Mutating a minibinder against a DUF2493 domain-containing protein

The target is a DUF2493 domain-containing protein from a Pseudonocardiaceae bacterium.

Target sequence: MDRPAETGARGRAWTYQLPEQPLPVRFRRVLVTGSREWTDVVVIREALAGEWGDGTAVLVSGACPRGADRIAEQVWTRWGGQLECHPADWHRHGRAAGYRRNAAMVALGADICLAFIRDDSPGASHTAELADAAGIPTAATPLHIGRTRDLSWAGF

Starting binder: MKEVVKKLREKFKGKPVEIQLLPENHMRIIQIKKDPDLQEEIMEELWELFEKGELPGVSWIMLN

In silico complex, binder last:
């Protein structure tokens, strides 16, 4: 699986392991959401390639074991990208777990939300709607969310 | 959670990765240098553990 060309930052090292150091520098955050039935790897790979930049961005995912989340995690992992995964806690929260996880992820903030929605995907639509309401630039596959006009759908 | 971190540390012992347990069921996994093959190995293990129910409510951050 080919990754986009990296520019800049080659050879930069993260600083950590000092007792008073928090997490290192802030990285750009790419939030993904999408249908559990999504299978089109090419669409996801191309969208992610557009957000790869110098390779330091963090993919933020709900860690669903199939569909858009897993595909995105696999692609980003193969490229050596950084990941932040937030699985739902079904044991503790039951049917509400997905909703709670989605709200928590959006509340942490993101620089862009990529939504891979096909047909009726209430969970994926929920995260995308929350991101849009929070002012996060959001690009959605076939279902365009008009409140995000600052984002181009070119190439998704 | 302590047991999952211990298991992960043992499995990846000797590899250039550090696994940290953070408050509130967060785990941080730090590679000093990009190694997509190693990262893939670690993510496969995490995906397997999650699907088996061994990471209940555990969020993780993979940094490199």
């Amino acid at each position: 699986m080919d990754r986009p060309a990296e520019t800049g930052a080659r050879g930069r090292a993260w600083t950590y392991q000092l007792p008073e150091q928090p997490l290192p520098v802030r990285f750009r955050r790419v939030l993904v959401t999408g249908s559990r039935e999504w299978t089109d790897v090419v669409v996801i790979r191309e969208a992610l390639a557009g957000e790869w930049g110098d390779g330091t961005a963090v993919l933020v995912s709900g860690a669903c074991p199939r569909g858009a989340d897993r595909i995105a995690e696999q692609v980003w992992t193969r490229w050596g990208g950084q990941l932040e995964c937030h699985p739902a806690d079904w044991h503790r929260h039951g049917r509400a777990a997905g909703y709670r996880r989605n709200a928590a992820m959006v509340a942490l903030g993101a620089d862009i939300c990529l939504a891979f929605i096909r047909d009726d995907s209430p969970g994926a639509s929920h995260t995308a709607e929350l991101a849009d309401a929070a002012g996060i630039p959001t690009a959605a596959t076939p279902l365009h969310i008009g409140r995000t006009r600052d984002l181009s759908w070119a190439g998704f | 959670m302590k047991e999952v971190v211990k298991k992960l540390r043992e499995k990846f012992k000797g590899k250039p990765v550090e696994i940290q347990l953070l408050p509130e069921n967060h785990m941080r996994i730090i590679q000093i240098k990009k190694d997509p093959d190693l990262q893939e190995e670690i993510m496969e293990e995490l995906w397997e553990l999650f699907e088996k129910g061994e990471l209940p409510g555990v969020s993780w951050i993979m940094l490199n």

Nothing here is measured, as all structures and outcomes come from a prediction model.

The first mutant is P36W/E51W, in the binder's second helix, where Pro36 rests on target Gly80 and Glu51 forms a salt bridge with target Arg70. Predicted binding drops sharply. The model finds no reliable pose, and either the added bulk or the lost charge pair could be responsible.

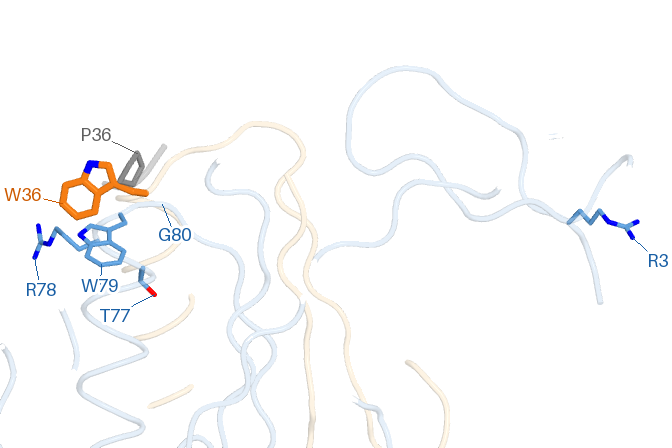
P36W near target Arg78, Trp79 and Gly80, with the old side chain gray, the new one orange and target residues blue. The close-ups each come from a single predicted structure, whose polar contacts are dashed; the discussion ignores those that don't recur across predictions.

K34Y/E51D changes loop residue Lys34, which hydrogen-bonds to the target's Gly55 backbone, and shortens Glu51, the partner of target Arg70. Modelled binding worsens greatly. The binder shifts, Tyr34 only grazes target Gly81, and Asp51 holds no steady contact, perhaps for lack of reach.

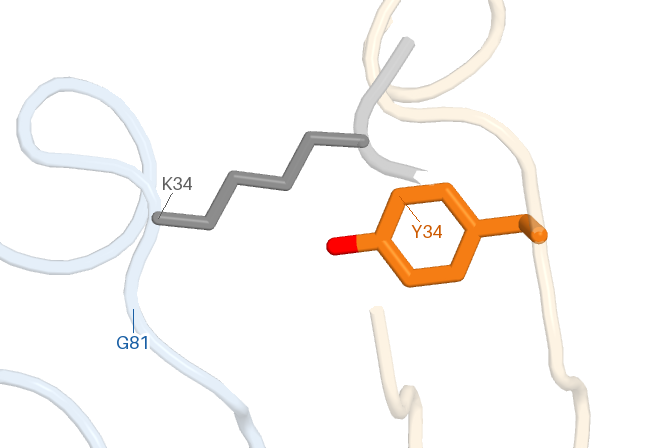
K34Y beside target Gly81, with the old binder laid onto the new pose.

K34M alone removes the amine from that same Gly55 contact. It appears highly detrimental to predicted binding. Met34 finds no lasting partner and the binder moves, suggesting that lysine's charged tip matters more than its length.

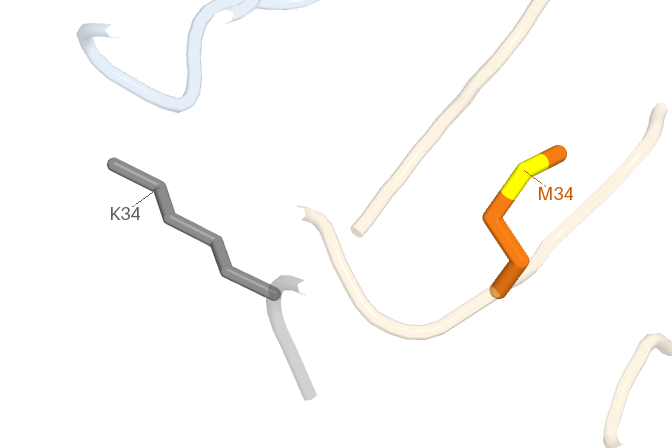
K34M with the old binder laid onto the new pose and no target residue near enough to draw.

P36E/W47Y replaces the proline on target Gly80 and helix residue Trp47, which lies against target Arg70, Glu73 and Gln74 and hydrogen-bonds to Glu73. The model says the interface weakens severely. With no dependable pose, the two mutations cannot be told apart.

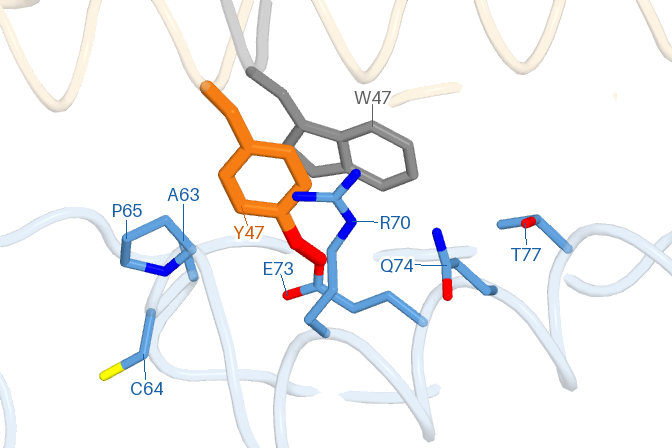
W47Y among target Pro65, Arg70, Glu73 and Gln74.

K34Y/I61H again alters the lysine bonded to target Gly55, along with Ile61, which sits in the binder's third strand against target Glu84. The mutant is predicted to fall far short of the working design, still the starting sequence. His61 touches target Val58 and hydrogen-bonds to target Gln82, while Tyr34 contributes little. Losing Lys34 may be explanation enough.

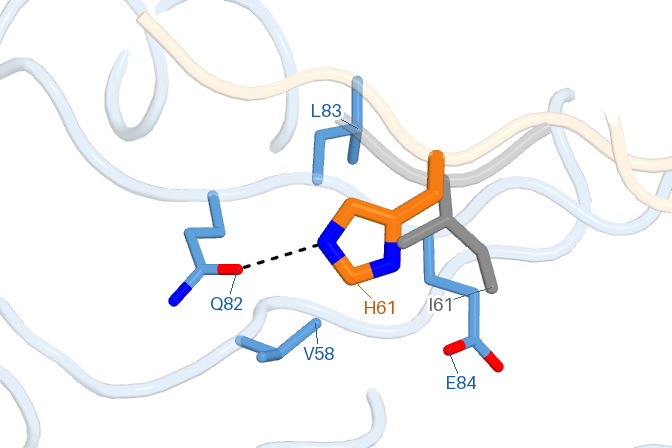
I61H with target Val58, Gln82, Leu83 and Glu84.

P56E/M62L changes Pro56, a loop residue with no steady contact, and strand residue Met62, which pairs backbones with target Leu83 and packs against it. Predicted binding goes up, and this becomes the working design. Leu62 keeps both interactions, and Glu56 reaches target His91, though near the like charge of target Asp89. The pose shifts, bringing binder Met43 onto target Glu73 and Leu83. Closer packing may explain the gain, but neither mutation can be credited alone.

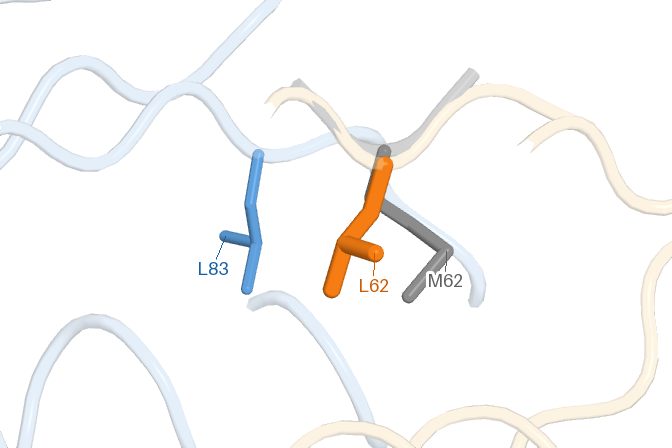
M62L against target Leu83.

I61V/L63Q alters two strand residues, Ile61 on target Glu84 and Leu63 on target Gln82. Computed binding worsens. Val61 still meets Glu84, but Gln63 hardly reaches Gln82, so lost leucine packing is the likelier cause.

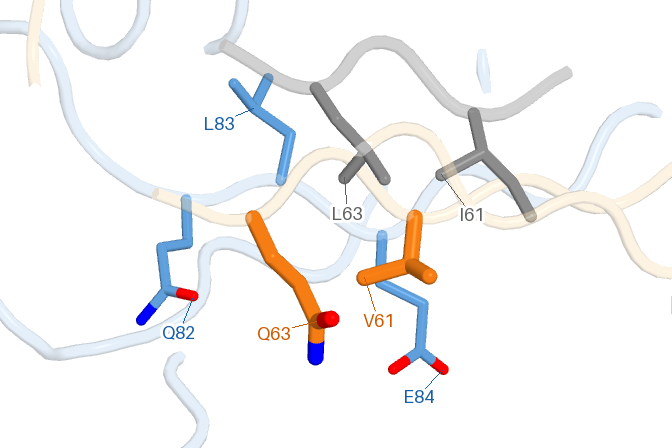
I61V and L63Q opposite target Gln82, Leu83 and Glu84.

Q39K/E56L replaces helix residue Gln39, hydrogen-bonded to target Thr77 and the Gly81 backbone, and Glu56, which lies on target His91. The pair appears very damaging to predicted binding. No convincing pose emerges. Lysine cannot accept hydrogen bonds as glutamine can, though Leu56 may also contribute.

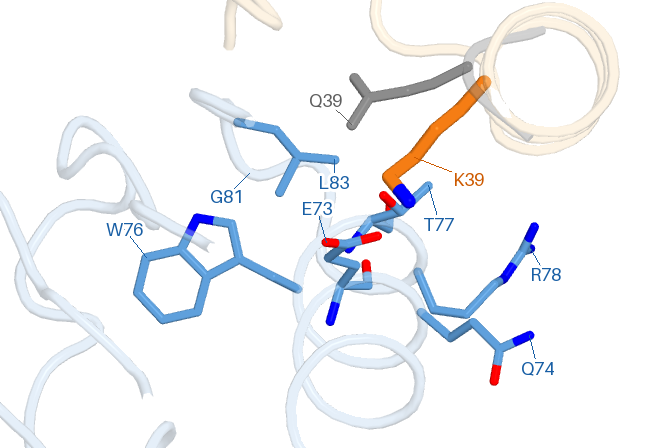
Q39K near target Thr77, Arg78 and Gly81, laid onto the earlier design's pose.

P36E now comes alone, with Pro36 resting on target Arg78. The model says it weakens the interface. Glu36 forms a salt bridge with target Arg3, but the binder shifts and its Gln39 loses the bond to target Thr77. The new charge pair apparently cannot replace proline's compact, rigid fit.

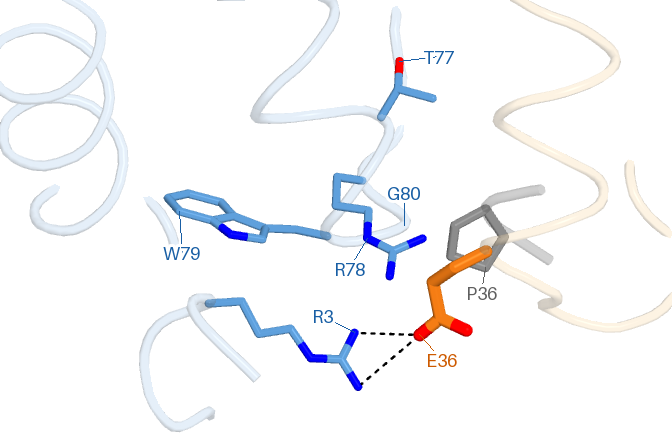
P36E with target Arg3, Arg78 and Gly80.

D37Y/L62K changes helix residue Asp37, salt-bridged to target Arg78, and Leu62, paired with target Leu83. The mutant underperforms the working design in the prediction. Tyr37 has no stable partner, Lys62 touches target Glu84 instead, and binder Trp60 loses its backbone bond to target Cys85. Both the missing salt bridge and the loosened strand probably count.

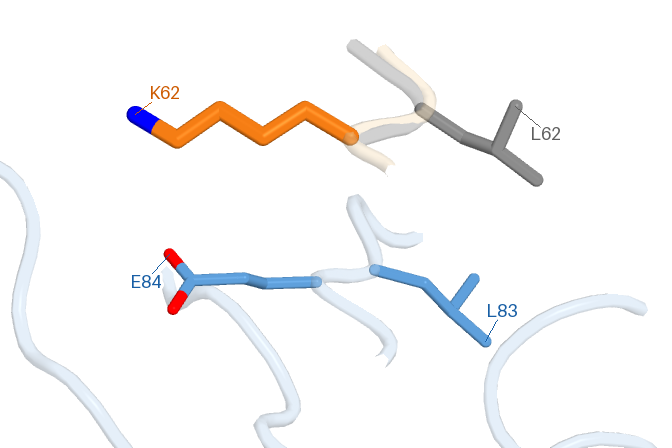
L62K beside target Leu83 and Glu84.

G57L adds a side chain to a loop glycine that just brushes target Asp89. Predicted binding falls steeply. No pose is trustworthy, and the loop may need glycine's small size or its unusual backbone angles.

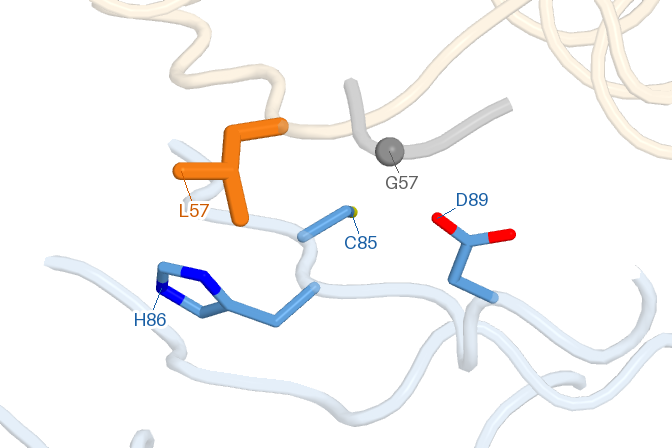
G57L near target Cys85, His86 and Asp89, laid onto the earlier design's pose.

K34E reverses the charge of Lys34, by now only loosely touching target Gly55 and Gly80. Modelled binding gets much worse. The binder moves, and Glu34 merely skims target Arg3 and Trp79. Such faint contacts do not explain so large a loss, although every mutant lacking this lysine has fared badly.

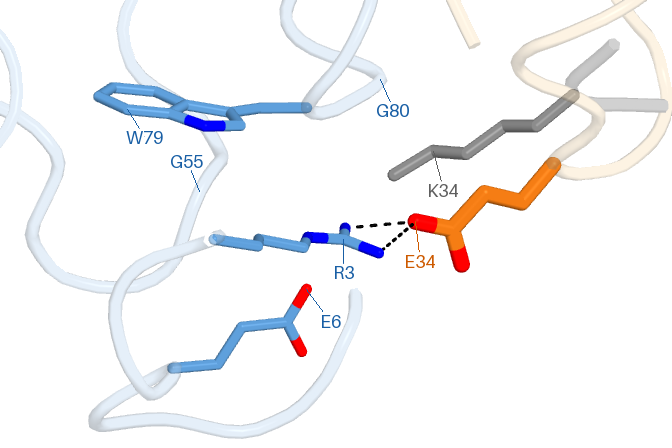
K34E with target Arg3, Gly55, Trp79 and Gly80.

E56S/I61T replaces Glu56, on target His91 and close to Asp89, and Ile61, on target Glu84. The pair appears beneficial to predicted binding and is carried forward. Ser56 hydrogen-bonds to Asp89, while Thr61 makes only slight contact. Trading repulsion for a hydrogen bond is a plausible reason, though neither mutation is tested separately.

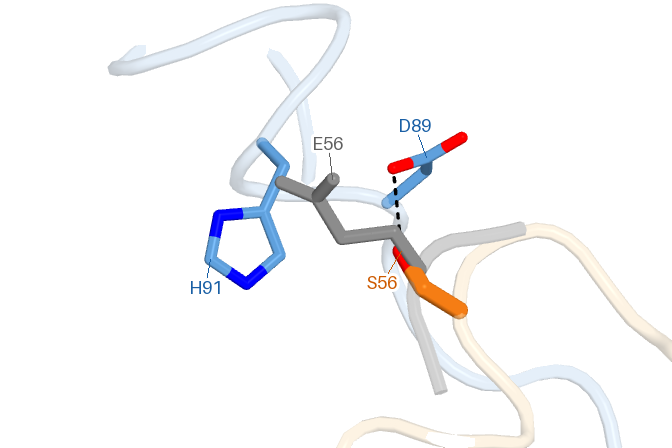
E56S with target Asp89 and His91.

Q39A/W60D removes the glutamine that meets target Gly80 and Gly81, and the side chain of strand residue Trp60, which packs and pairs backbones with target Cys85. The model says the interface is badly weakened. It gives no reliable pose, possibly because helix and strand each lose an anchor.

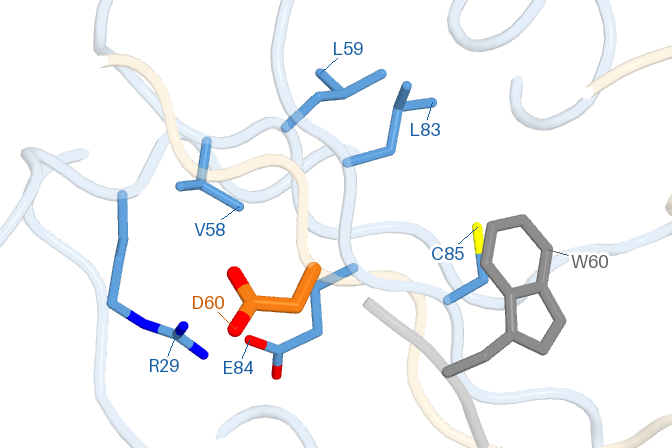
W60D near target Leu83, Glu84 and Cys85, laid onto the earlier design's pose.

L55I/N64R changes loop residue Leu55, which grazes target Pro87, and terminal Asn64, hydrogen-bonded to target Gln82 and the Gly80 backbone. The mutant is predicted to do far worse than the working design. Ile55 still grazes Pro87, but the pose shifts and Arg64 only brushes target Asp54, Gly55 and Thr56. The missing asparagine bonds are the more obvious suspect.

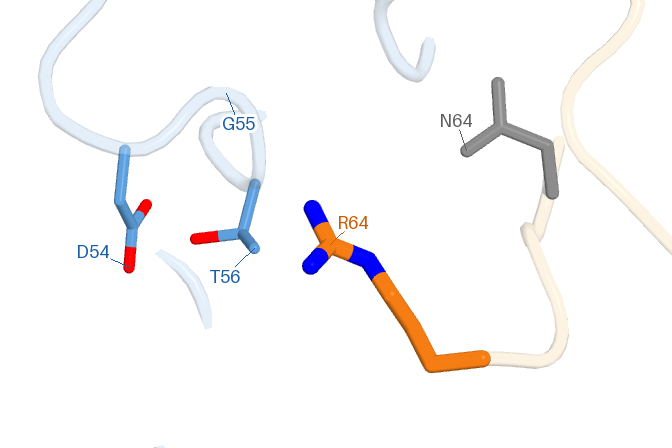
N64R near target Asp54, Gly55 and Thr56, with the old binder laid onto the new pose.

F50W enlarges a helix residue that packs against target Pro65 and Pro87. Predicted binding rises, and this becomes the working design. Trp50 gives up Pro65, keeps Pro87 and reaches target Trp90, and the shifted helix puts binder Pro36 and Asp37 against target Arg78. The broader ring probably suits this proline and aromatic patch.

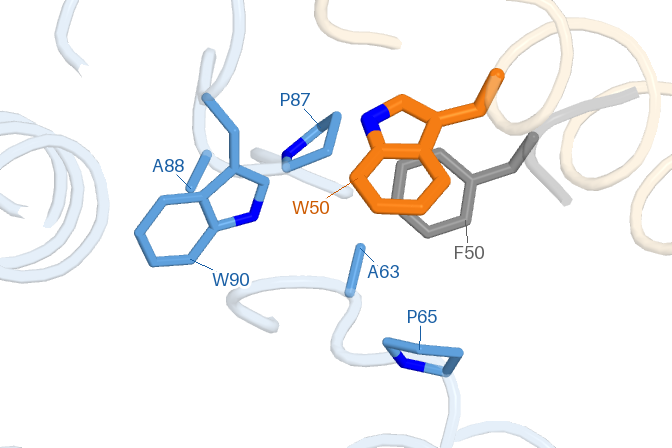
F50W among target Pro65, Pro87 and Trp90.

E40D shortens helix residue Glu40, which packs against target Arg78 and forms a salt bridge with it. Computed binding worsens greatly. Asp40 keeps the bridge but not the packing, and binder Pro36 also leaves Arg78. Side-chain length seems to matter as well as charge.

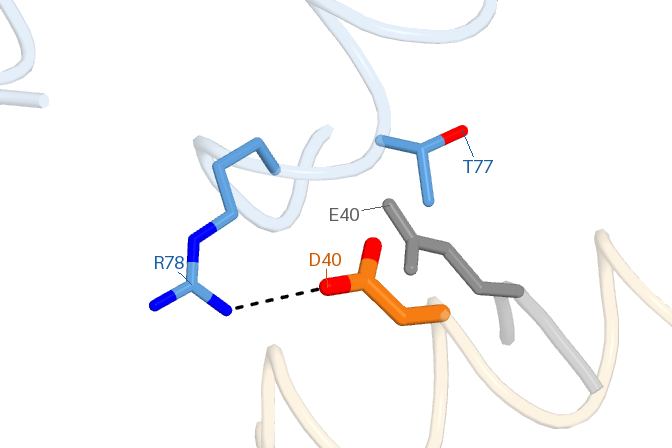
E40D with target Thr77 and Arg78.

W47E/L62P replaces Trp47, now on target Pro65, and Leu62, paired with target Leu83. The pair appears highly detrimental to predicted binding. No credible pose remains. Proline lacks the backbone NH used in strand pairing, and glutamate is a poor substitute for a ring, so either could be the cause.

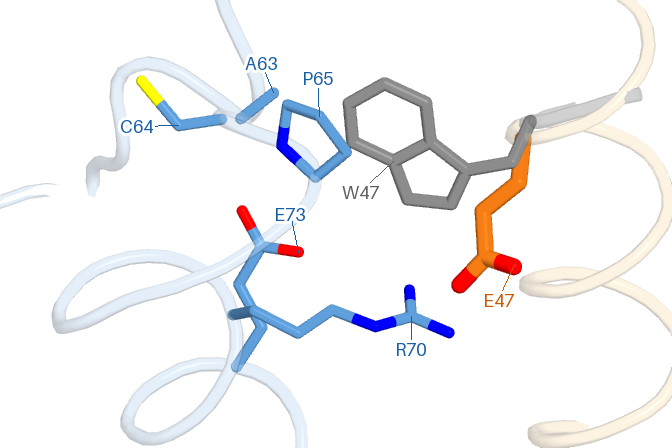
W47E near target Pro65, Arg70 and Glu73, laid onto the earlier design's pose.

The best design overall carries F50W/P56S/I61T/M62L and is predicted to bind far better than the start, with a confidently modelled interface.

Final binder: MKEVVKKLREKFKGKPVEIQLLPENHMRIIQIKKDPDLQEEIMEELWELWEKGELSGVSWTLLN

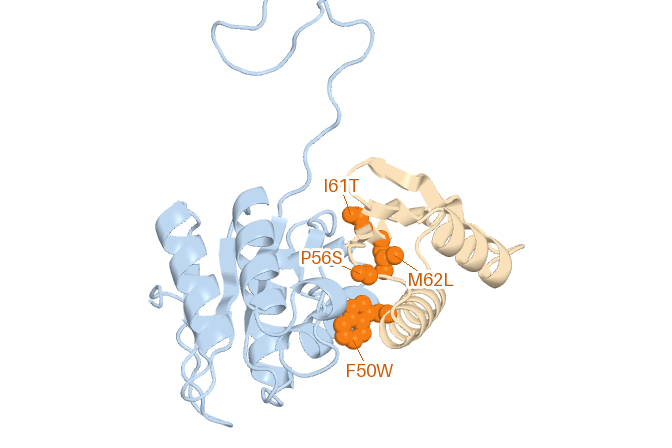
The whole final complex, with the target pale blue, the binder pale orange and side chains that differ from the start as orange spheres.

The predictions favor a binder that lays a strand along target residues 82 to 86. Binder Trp60 and Leu62 pair backbones with target Cys85 and Leu83 and add hydrophobic packing, Leu63 covers target Gln82, and Asn64 ties down the end with hydrogen bonds. Position 61 can accommodate a small polar threonine.

On the binder's helix, they favor acids facing the target's arginines, with Asp37 and the longer Glu40 at Arg78, and Glu44 at Arg70. They also favor compact Pro36, an amide at 39 for target Thr77 and Gly81, Met43 against target Thr77 and Leu83, and large aromatics at 47 and 50 for target Pro65, Pro87 and Trp90. Near target Asp89, the preferred loop has a small hydrogen-bond donor at 56 and glycine at 57.

The clearest things to avoid, each predicted to hurt on its own, are replacing binder Lys34, putting glutamate at 36, shortening Glu40 and adding bulk at 57. Charged residues at 60 or 62 and proline at 62 also look unfavorable, though that evidence comes only from double mutants.